# Editing a nanobody against thioredoxin

The target is thioredoxin from Eubacteriales, a small protein that reduces disulfide bonds. The site spans helices, strands and neighboring loops, with a mix of charged, polar and hydrophobic side chains.

Target sequence: MKILELTEQNFEQYVMHSEKPVIVDFYAPWCAPCKSMAPVLEELSSEHPDCPIGKVNVDEYPNLAREFQVMSVPTFFLIKNGKPEKRVTGAVKKSELEKWCIQAES

Starting nanobody: EVQLVESGGGLVQAGGSLRLSCAASGSTFNKGSRRWYRQAPGKQRELVASINFGGVAYYVDSVKGRFTISRDNAENTLYLQMNSLKPEDTAVYYCWDIEIGDTITDYWGQGTQVTVSS

Predicted starting complex, target first:
């Protein structure tokens, strides 16, 4: 499954109205820890098609970042039934995000 | 403690209008999206509209063009202007807010009844 680039125009449809739990990665192109997470997210996405992953470029969409009170990148949210359920800031292990997907599927 | 209080519901004939208000109190510093939900008898609660801090609104298809969500951040109040009301709009309407920090806490109002007679 391909990681979706999220915008202000598509965020509500793909994230807030999703029937599946969604991981949202708030990132910036200049952010080295964000770049290190890219292969981790690609792996996770291919392994868990029932837990789609999207990403928001905070330089392009600062109002989305503000709405979620993102103060540093990367920041990850688990969104389930249109509600942010979990957040974590900084590069994290694949297993932490994988745990989110498994628990949200139950 | 954050409290949300809805008002403005009532009985109205089809084609009529109502304006719902949701006053927020407590220590909430509302920087995020705020929402209206509704729950009709025998149905699950559904999103009606949301509005972010910058004023960008989203509406479900069934109310688009008839309902307008707005917010007054200085008064910490959320509104839903409902025009061209239909019997299908009959429901309890809830406002919703969220606090995103080290913990994530959402808040629901107690609801206000809207009844649209034919």
């Amino acid at each position: 499954m391909k990681i979706l680039e999220l915008t202000e125009q598509n965020f509500e449809q793909y994230v807030m109205h999703s029937e599946k739990p969604v991981i949202v990665d708030f990132y910036a192109p200049w952010c080295a820890p964000c770049k290190s997470m890219a292969p981790v997210l690609e792996e996770l996405s291919s392994e868990h098609p029932d837990c789609p992953i999207g990403k928001v470029n905070v330089d392009e969409y600062p109002n989305l970042a503000r709405e979620f009170q993102v103060m540093s990148v990367p920041t990850f949210f688990l969104i389930k039934n249109g509600k942010p359920e979990k957040r974590v800031t900084g590069a994290v292990k694949k297993s932490e995000l994988e745990k989110w997907c498994i628990q949200a599927e139950s | 403690e954050v409290q949300l209080v809805e008002s403005g519901g009532g009985l109205v004939q089809a084609g009529g209008s109502l304006r719902l208000s949701c006053a927020a109190s407590g220590s909430t510093f509302n920087k995020g999206s705020r929402r209206w939900y509704r729950q009709a008898p025998g149905k699950q609660r559904e999103l009606v509209a949301s509005i972010n801090f910058g004023g960008v609104a989203y509406y479900v298809d069934s109310v688009k063009g008839r309902f307008t969500i707005s917010r007054d951040n200085a008064e910490n109040t959320l509104y839903l202007q409902m025009n061209s009301l239909k019997p299908e709009d009959t429901a309890v309407y809830y406002c919703w807010d969220i606090e995103i920090g080290d913990t994530i806490t959402d808040y629901w109002g107690q609801g206000t009844q809207v009844t649209v007679s034919s």

Structures and outcomes alike are computed rather than measured, with each edit's effect inferred from a predicted complex. Numbering is sequential along each chain and follows no antibody scheme.

At the start, the binder's CDR1 loop meets target E67 and G82, CDR2 meets target E12, H17 and R66, and CDR3 covers target F68, Q69, F77, K83, P84 and K86. Each mutant is made from, and compared with, the reference: the best design so far. All edits are in the binder.

## 1. G101A/I104V

What happens when G101A/I104V adds a methyl group at one CDR3 position and removes one at another?

Prediction: The edits are predicted to weaken binding, so the starting design remains the reference. There, binder I104 rests against target F77, P84 and K86, while binder G101 grazes target R87. The mutant cannot be placed reliably on the target. Less hydrophobic contact or a stiffer loop could be responsible.

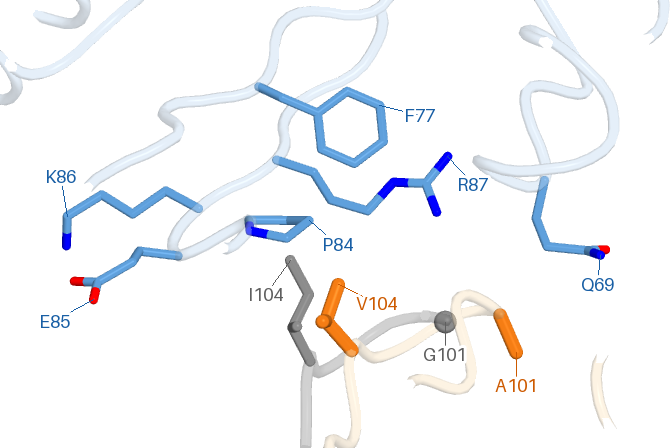
Edits G101A/I104V, with old side chains in gray, new ones in orange and target residues, including F77, P84, K86 and R87, in blue. Only one of the repeated predictions is pictured each time, with dashes for its possible hydrogen bonds; the text follows the consensus of the predictions, so the two can differ.

## 2. K31L/G32N/I98L

How does the binder fare with K31L/G32N in CDR1 and I98L in CDR3?

Prediction: The predicted effect is about neutral, and the reference stays. Binder N32 gains a hydrogen bond to the backbone of target E67, while binder L31 finds no lasting partner. Binder L98 touches target P84 as isoleucine does, but binder I100 loses target F77. The gains and losses may cancel.

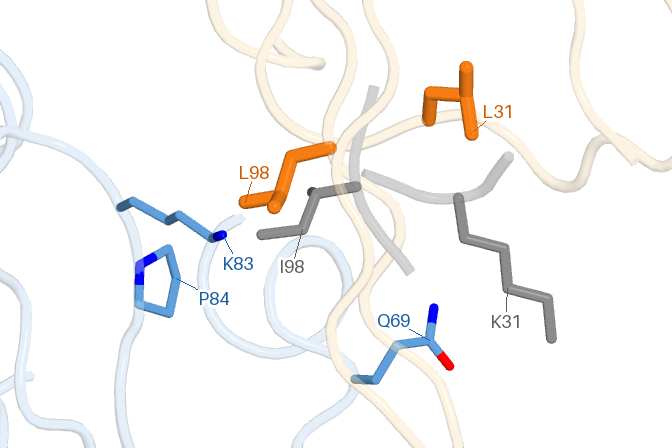
Edits K31L/I98L with target Q69, K83 and P84.

## 3. G32N/I98F

What if G32N is paired with an aromatic ring in CDR3, as G32N/I98F?

Prediction: This pair is favored by the calculation and becomes the reference. Binder F98 keeps isoleucine's contact with target P84 and also reaches target F68. The nanobody shifts, and its R35 trades a hydrogen bond to the backbone of target G82 for salt bridges with target E12 and E67 and contact with target M16. Binder N32 has no stable contact, so better filling of a hydrophobic patch by the ring is a plausible cause, though neither edit is tested alone.

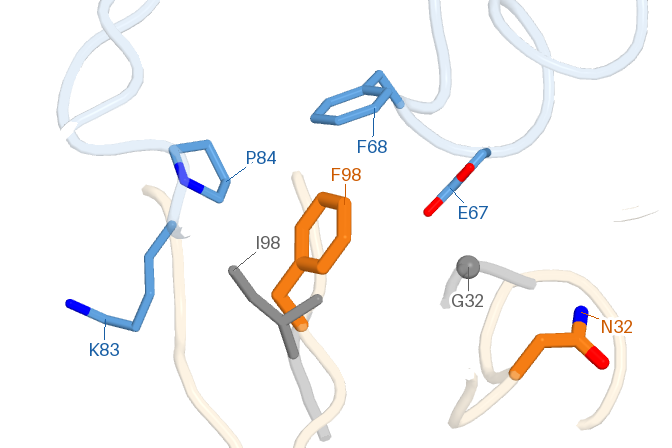
Edits G32N/I98F with target E67, F68, K83 and P84.

## 4. I100W/I104N/D106Y

How does CDR3 respond to I100W/I104N/D106Y?

Prediction: The predicted effect is strongly negative, and the edits are dropped. In the reference, binder I100 and I104 both lie against target F77, and binder D106 forms a salt bridge with target K83. The mutant has no dependable placement. Crowding by tryptophan, a polar asparagine on a hydrophobic surface and the lost charge could each contribute.

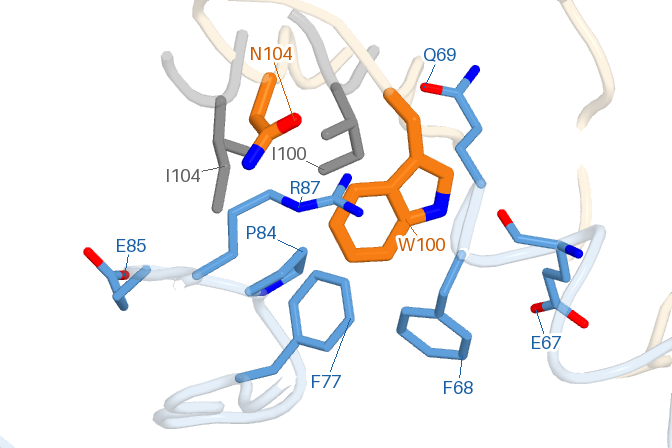
Edits I100W/I104N with target F68, Q69, F77, P84 and R87.

## 5. R35Y/N52I

What follows from R35Y in CDR1 together with N52I in CDR2?

Prediction: Binding is predicted to weaken greatly, leaving the reference unchanged. Binder R35 pairs with target E12 and E67, and binder N52 hydrogen-bonds to the backbone of target E8. The mutant's position is uncertain, but tyrosine lacks the positive charge and isoleucine's side chain cannot hydrogen-bond, which may explain the loss.

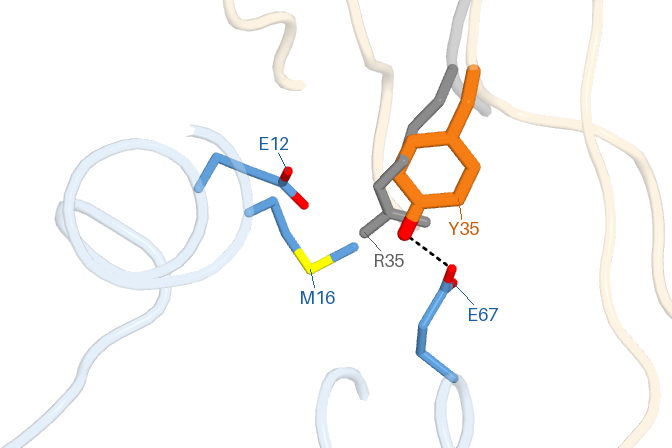
Edit R35Y with target E12, M16 and E67.

## 6. S50I/I100L/D102W

What is the effect of S50I in CDR2 with I100L/D102W in CDR3?

Prediction: The set is heavily disfavored by the calculation and is not kept. Binder S50 hydrogen-bonds to target E12 and H17, using a hydroxyl that isoleucine lacks. Binder I100 fits against target Q69, F77 and R87, while binder D102 only brushes that arginine. No trustworthy complex emerges, so lost hydrogen bonds and altered loop shape are only possible causes.

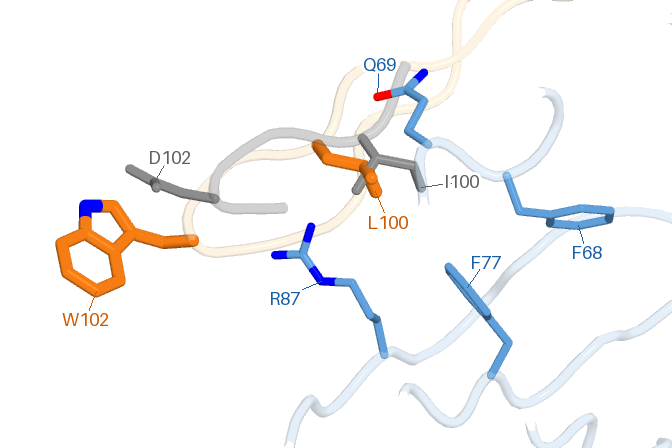
Edits I100L/D102W with target F68, Q69, F77 and R87.

## 7. F29R/G101A

Does F29R in CDR1, combined with G101A in CDR3, change the fit?

Prediction: The predicted effect is negative, and the reference holds. Binder F29 skims target M71, whereas the new arginine lies against target Q69. Binder A101 retains glycine's backbone hydrogen bond to target R87. The cost seems to arise elsewhere: binder R35 leaves its salt bridges with target E12 and E67 for target G82, whose backbone loses its bond to binder Y37.

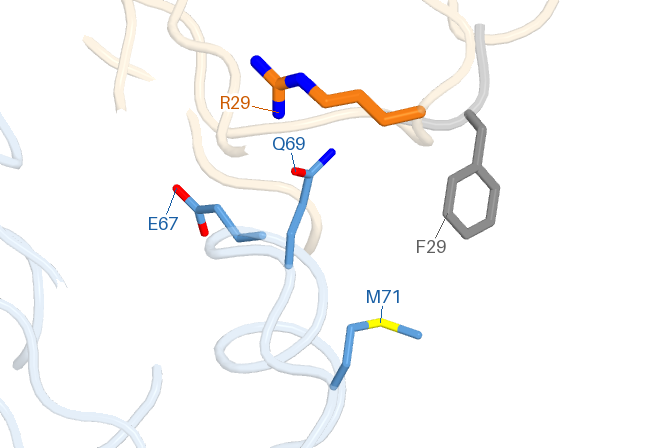
Edit F29R with target E67, Q69 and M71.

## 8. F98K/I104F

What happens when F98K/I104F puts a charge and a different ring into CDR3?

Prediction: The edits are predicted to weaken binding sharply and are discarded. Binder K98 forms a salt bridge with target E67 but gives up phenylalanine's contacts with target F68 and P84. Binder F104 touches target K83 and P84, losing isoleucine's reach to target F77, E85 and K86. The nanobody moves, and its R35 parts from target E67. The new salt bridge apparently cannot make up for these losses.

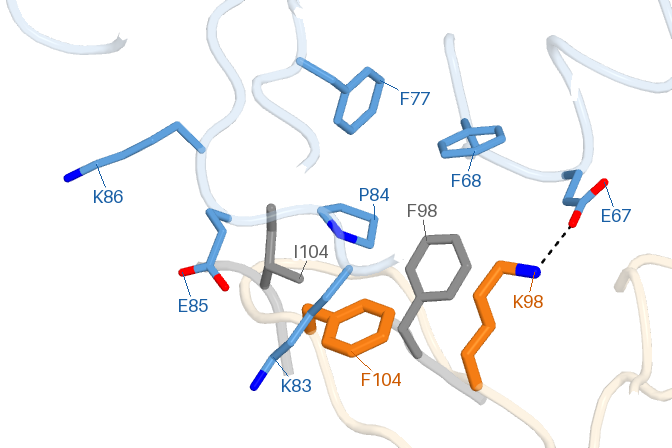
Edits F98K/I104F with target E67, F68, F77, K83 and P84.

## 9. R35I/Y59F/I104T

How does R35I/Y59F/I104T, with an edit in each CDR, compare with the reference?

Prediction: It is strongly disfavored by the calculation and is set aside. Isoleucine cannot replace the salt bridges from binder R35 to target E12 and E67, and threonine offers less hydrophobic surface where binder I104 meets target F77 and P84. Binder Y59 has only marginal contact with target H17, making the other edits likelier causes, although the mutant's own contacts are unresolved.

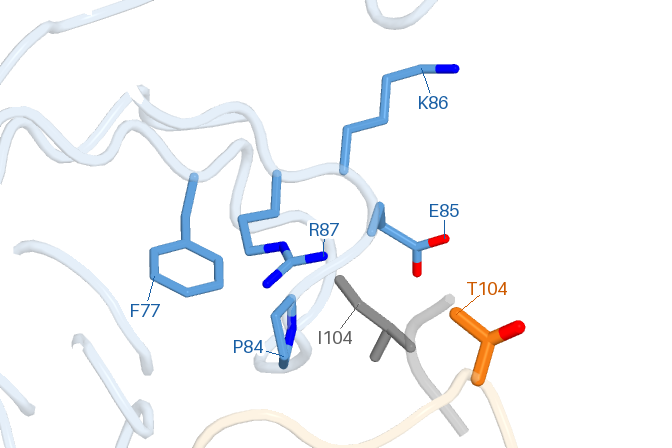
Edit I104T, overlaid on the reference's pose, with target F77, P84 and K86.

## 10. S50P/I100P

What do prolines in CDR2 and CDR3 do in S50P/I100P?

Prediction: Their predicted effect is large and negative, so neither is kept. Proline removes the hydroxyl that binder S50 offers target E12 and H17. It also lacks a backbone amide hydrogen and restricts the chain, which could disturb the backbone bond from binder I100 to target Q69. The mutant settles into no reliable arrangement that could confirm this.

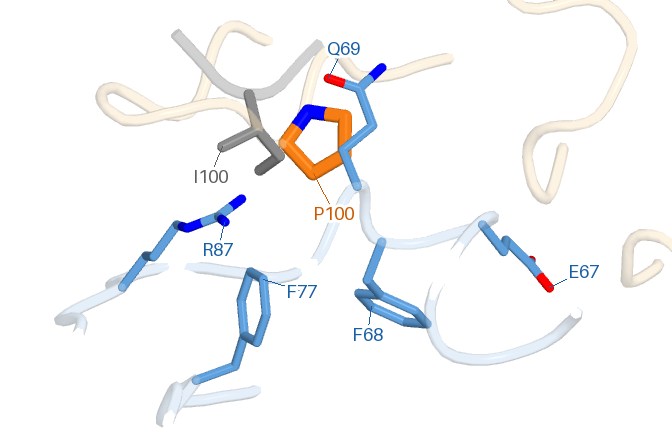
Edit I100P with target F68, Q69, F77 and R87.

## 11. F29Y/F98W

What comes of enlarging aromatic side chains in CDR1 and CDR3 with F29Y/F98W?

Prediction: The pair is predicted to weaken binding substantially, and the reference stands. Binder Y29 loses phenylalanine's faint contact with target M71. Binder W98 keeps target F68 and P84 and adds target E67, yet binder R35 loses its salt bridges and binder Y37 its bond to target G82. The larger ring may disturb this polar network.

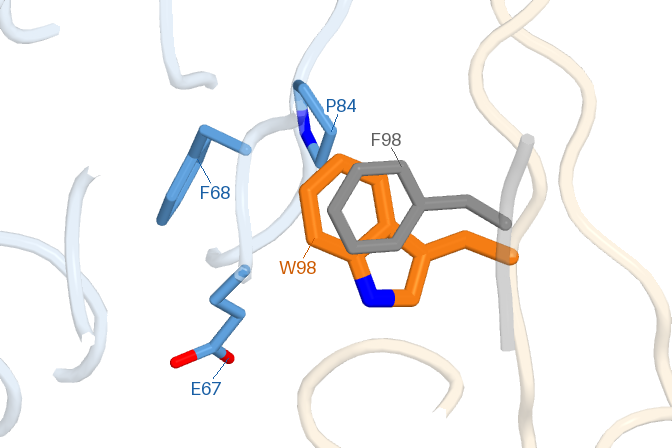
Edit F98W with target E67, F68 and P84.

## 12. K31L/S33G/W96M

How does K31L/S33G in CDR1 play out alongside W96M in CDR3?

Prediction: The predicted effect is positive, and this mutant becomes the reference. Binder W96 leans on target K83 and P84, whereas methionine only skims target G82 and K83. Binder L31 now grazes target R66, and binder position 33 has no stable contact before or after. The binder's framework residues Y37 and R45 gain hydrogen bonds with target N81, although binder I100 loses its backbone bond to target Q69. Removing bulk may let the framework approach, but no single edit can be credited.

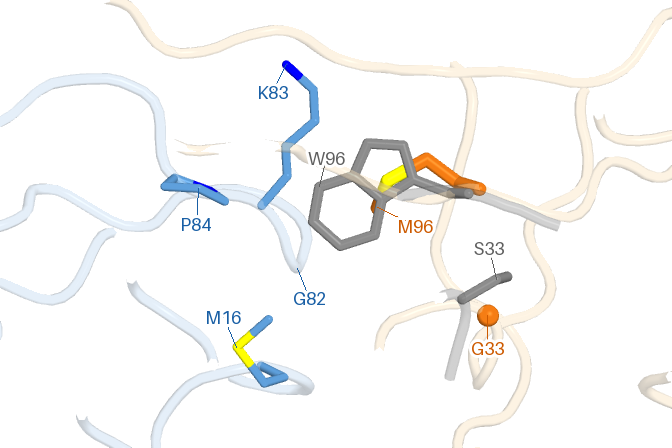
Edits S33G/W96M with target M16, G82, K83 and P84.

## 13. I100L/D102I/I104G

What if I100L/D102I/I104G redistributes the hydrophobic side chains of CDR3?

Prediction: The combination is heavily disfavored by the calculation and goes no further. In the reference, binder I100 contacts target F68, Q69, F77 and R87, and the backbone of binder D102 bonds to that arginine. Glycine removes the side chain that binder I104 lays on target P84 and K86. Lost packing and a looser loop are plausible causes, but the mutant cannot be positioned with confidence.

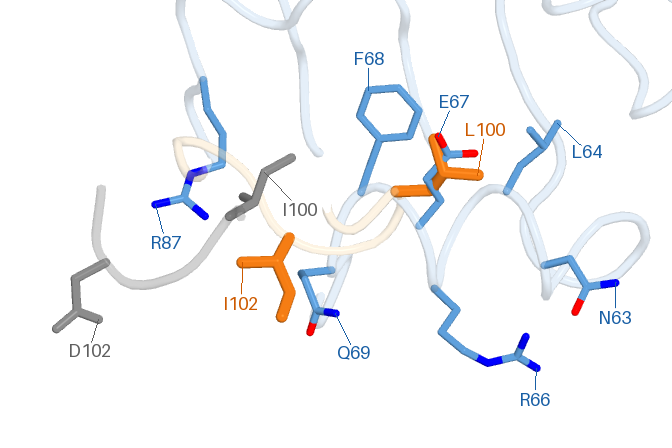
Edits I100L/D102I, overlaid on the reference's pose, with target E67, F68, Q69 and R87.

## 14. N30S/F53N

What results from the smaller side chains of N30S in CDR1 and F53N in CDR2?

Prediction: The edits are predicted to strengthen binding, and both enter the reference. Binder F53 lies against target N63 and E67, whereas asparagine hydrogen-bonds to that glutamate. Binder N32 also gains a bond to the backbone of target E67, and binder S50 settles against target E12. Binder position 30 has no lasting contact either way. An amide may suit this acidic spot better than a ring, though F53N is not tested alone.

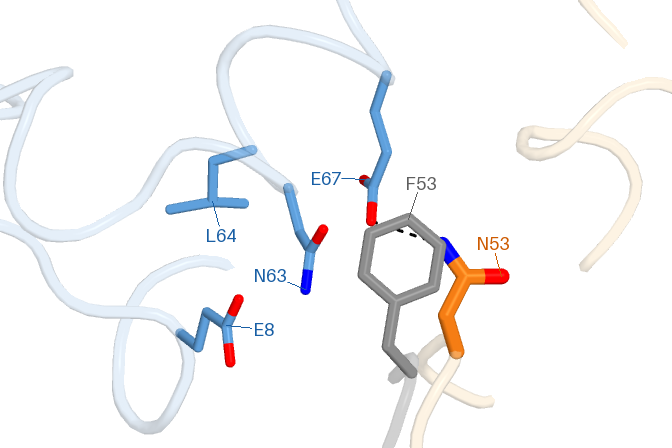
Edit F53N with target E8, N63, L64 and E67.

## 15. R35W/D102Q

How does the binder respond when R35W/D102Q removes charges from CDR1 and CDR3?

Prediction: The predicted effect is strongly negative, so the reference is retained. Binder W35 still touches target M16, but a hydrogen bond replaces arginine's salt bridge with target E12. Binder Q102 preserves the backbone bond to target R87. Elsewhere, binder N32 loses its bond to target E67 and binder M96 leaves target K83. The lost charge pairing may matter, as may the added bulk.

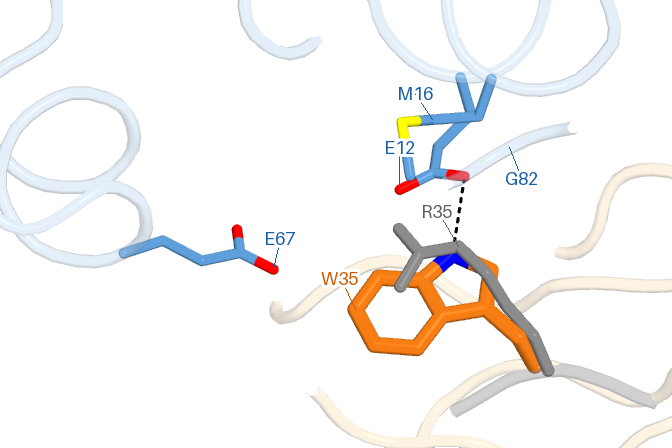
Edit R35W with target E12, M16, E67 and G82.

## 16. L31V/S50N/I104V

What do the chemically similar replacements L31V/S50N/I104V do across the CDRs?

Prediction: They are predicted to weaken binding greatly and are not adopted. Binder N50 loses serine's hydrogen bonds to target E12 and H17, and binder V31 loses leucine's contact with target R66. Binder V104 touches target P84 and E85 but no longer F77 or K86. The nanobody shifts, and its R35 leaves target E12 and M16. Side-chain size seems to matter here as well as polarity.

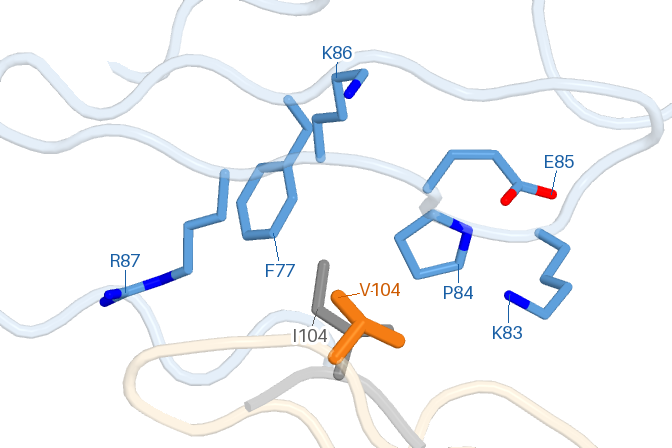
Edit I104V with target F77, P84, E85 and K86.

## 17. F98H/G101R

What is the outcome of F98H/G101R in CDR3?

Prediction: The pair is strongly disfavored by the calculation, and the reference is unchanged. Binder H98 retains target P84 but loses phenylalanine's contacts with target M16 and F68. Binder R101 keeps the backbone bond to target R87, while binder N32 loses its bond to target E67. A smaller, more polar ring probably fills the patch less well, though the arginine may also contribute.

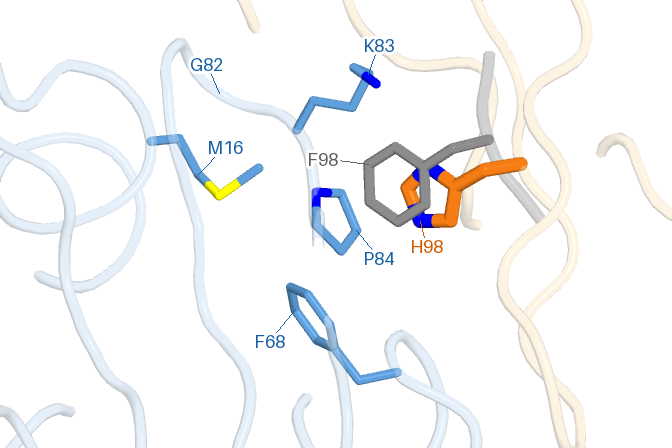
Edit F98H with target M16, F68 and P84.

## The final design

The best design is mutant 14, which carries N30S/K31L/G32N/S33G/F53N/W96M/I98F. The calculation favors it over the start by a wide margin, with moderate confidence in its interface.

Final sequence: EVQLVESGGGLVQAGGSLRLSCAASGSTFSLNGRRWYRQAPGKQRELVASINNGGVAYYVDSVKGRFTISRDNAENTLYLQMNSLKPEDTAVYYCMDFEIGDTITDYWGQGTQVTVSS

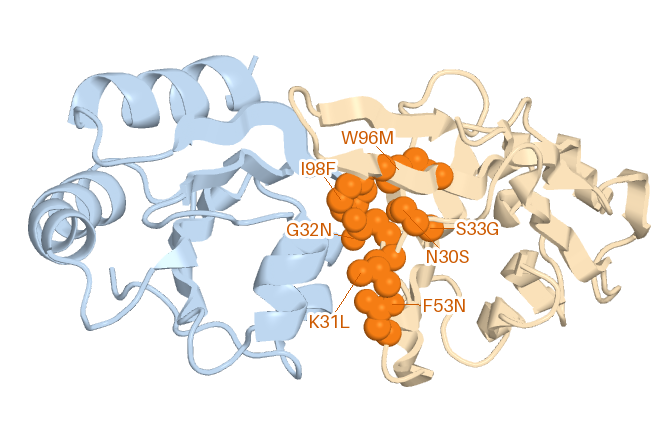
The final complex, with the target in pale blue, the binder in pale orange and side chains that differ from the start as orange spheres.

## What this target wants

The predictions favor a closely fitted hydrophobic CDR3. Binder F98 covers target M16, F68 and P84, while binder I100 and I104 share target F77 and P84. Beside them, the backbone of binder G101 and D102 bonds to target R87, and acidic binder D106 pairs with target K83.

Around this patch, they favor complementary polar groups: a positive R35 in the binder for target E12, a small hydroxyl at binder S50 for target E12 and H17, and binder N32, R34 and N53 for target E67. The binder's framework contributes too, with Y37 and R45 bonding to target N81 in designs carrying the slimmer M96. Binder L47 and Y58 both rest against target H17.

The predictions disfavor mutants that remove the charge at binder position 35, replace S50, swap F98 for lysine, histidine or tryptophan, or alter I100 or I104. Because every mutant combines edits, these preferences are inferred from recurring patterns. A new local contact is often not enough when the surrounding packing or salt bridges are lost.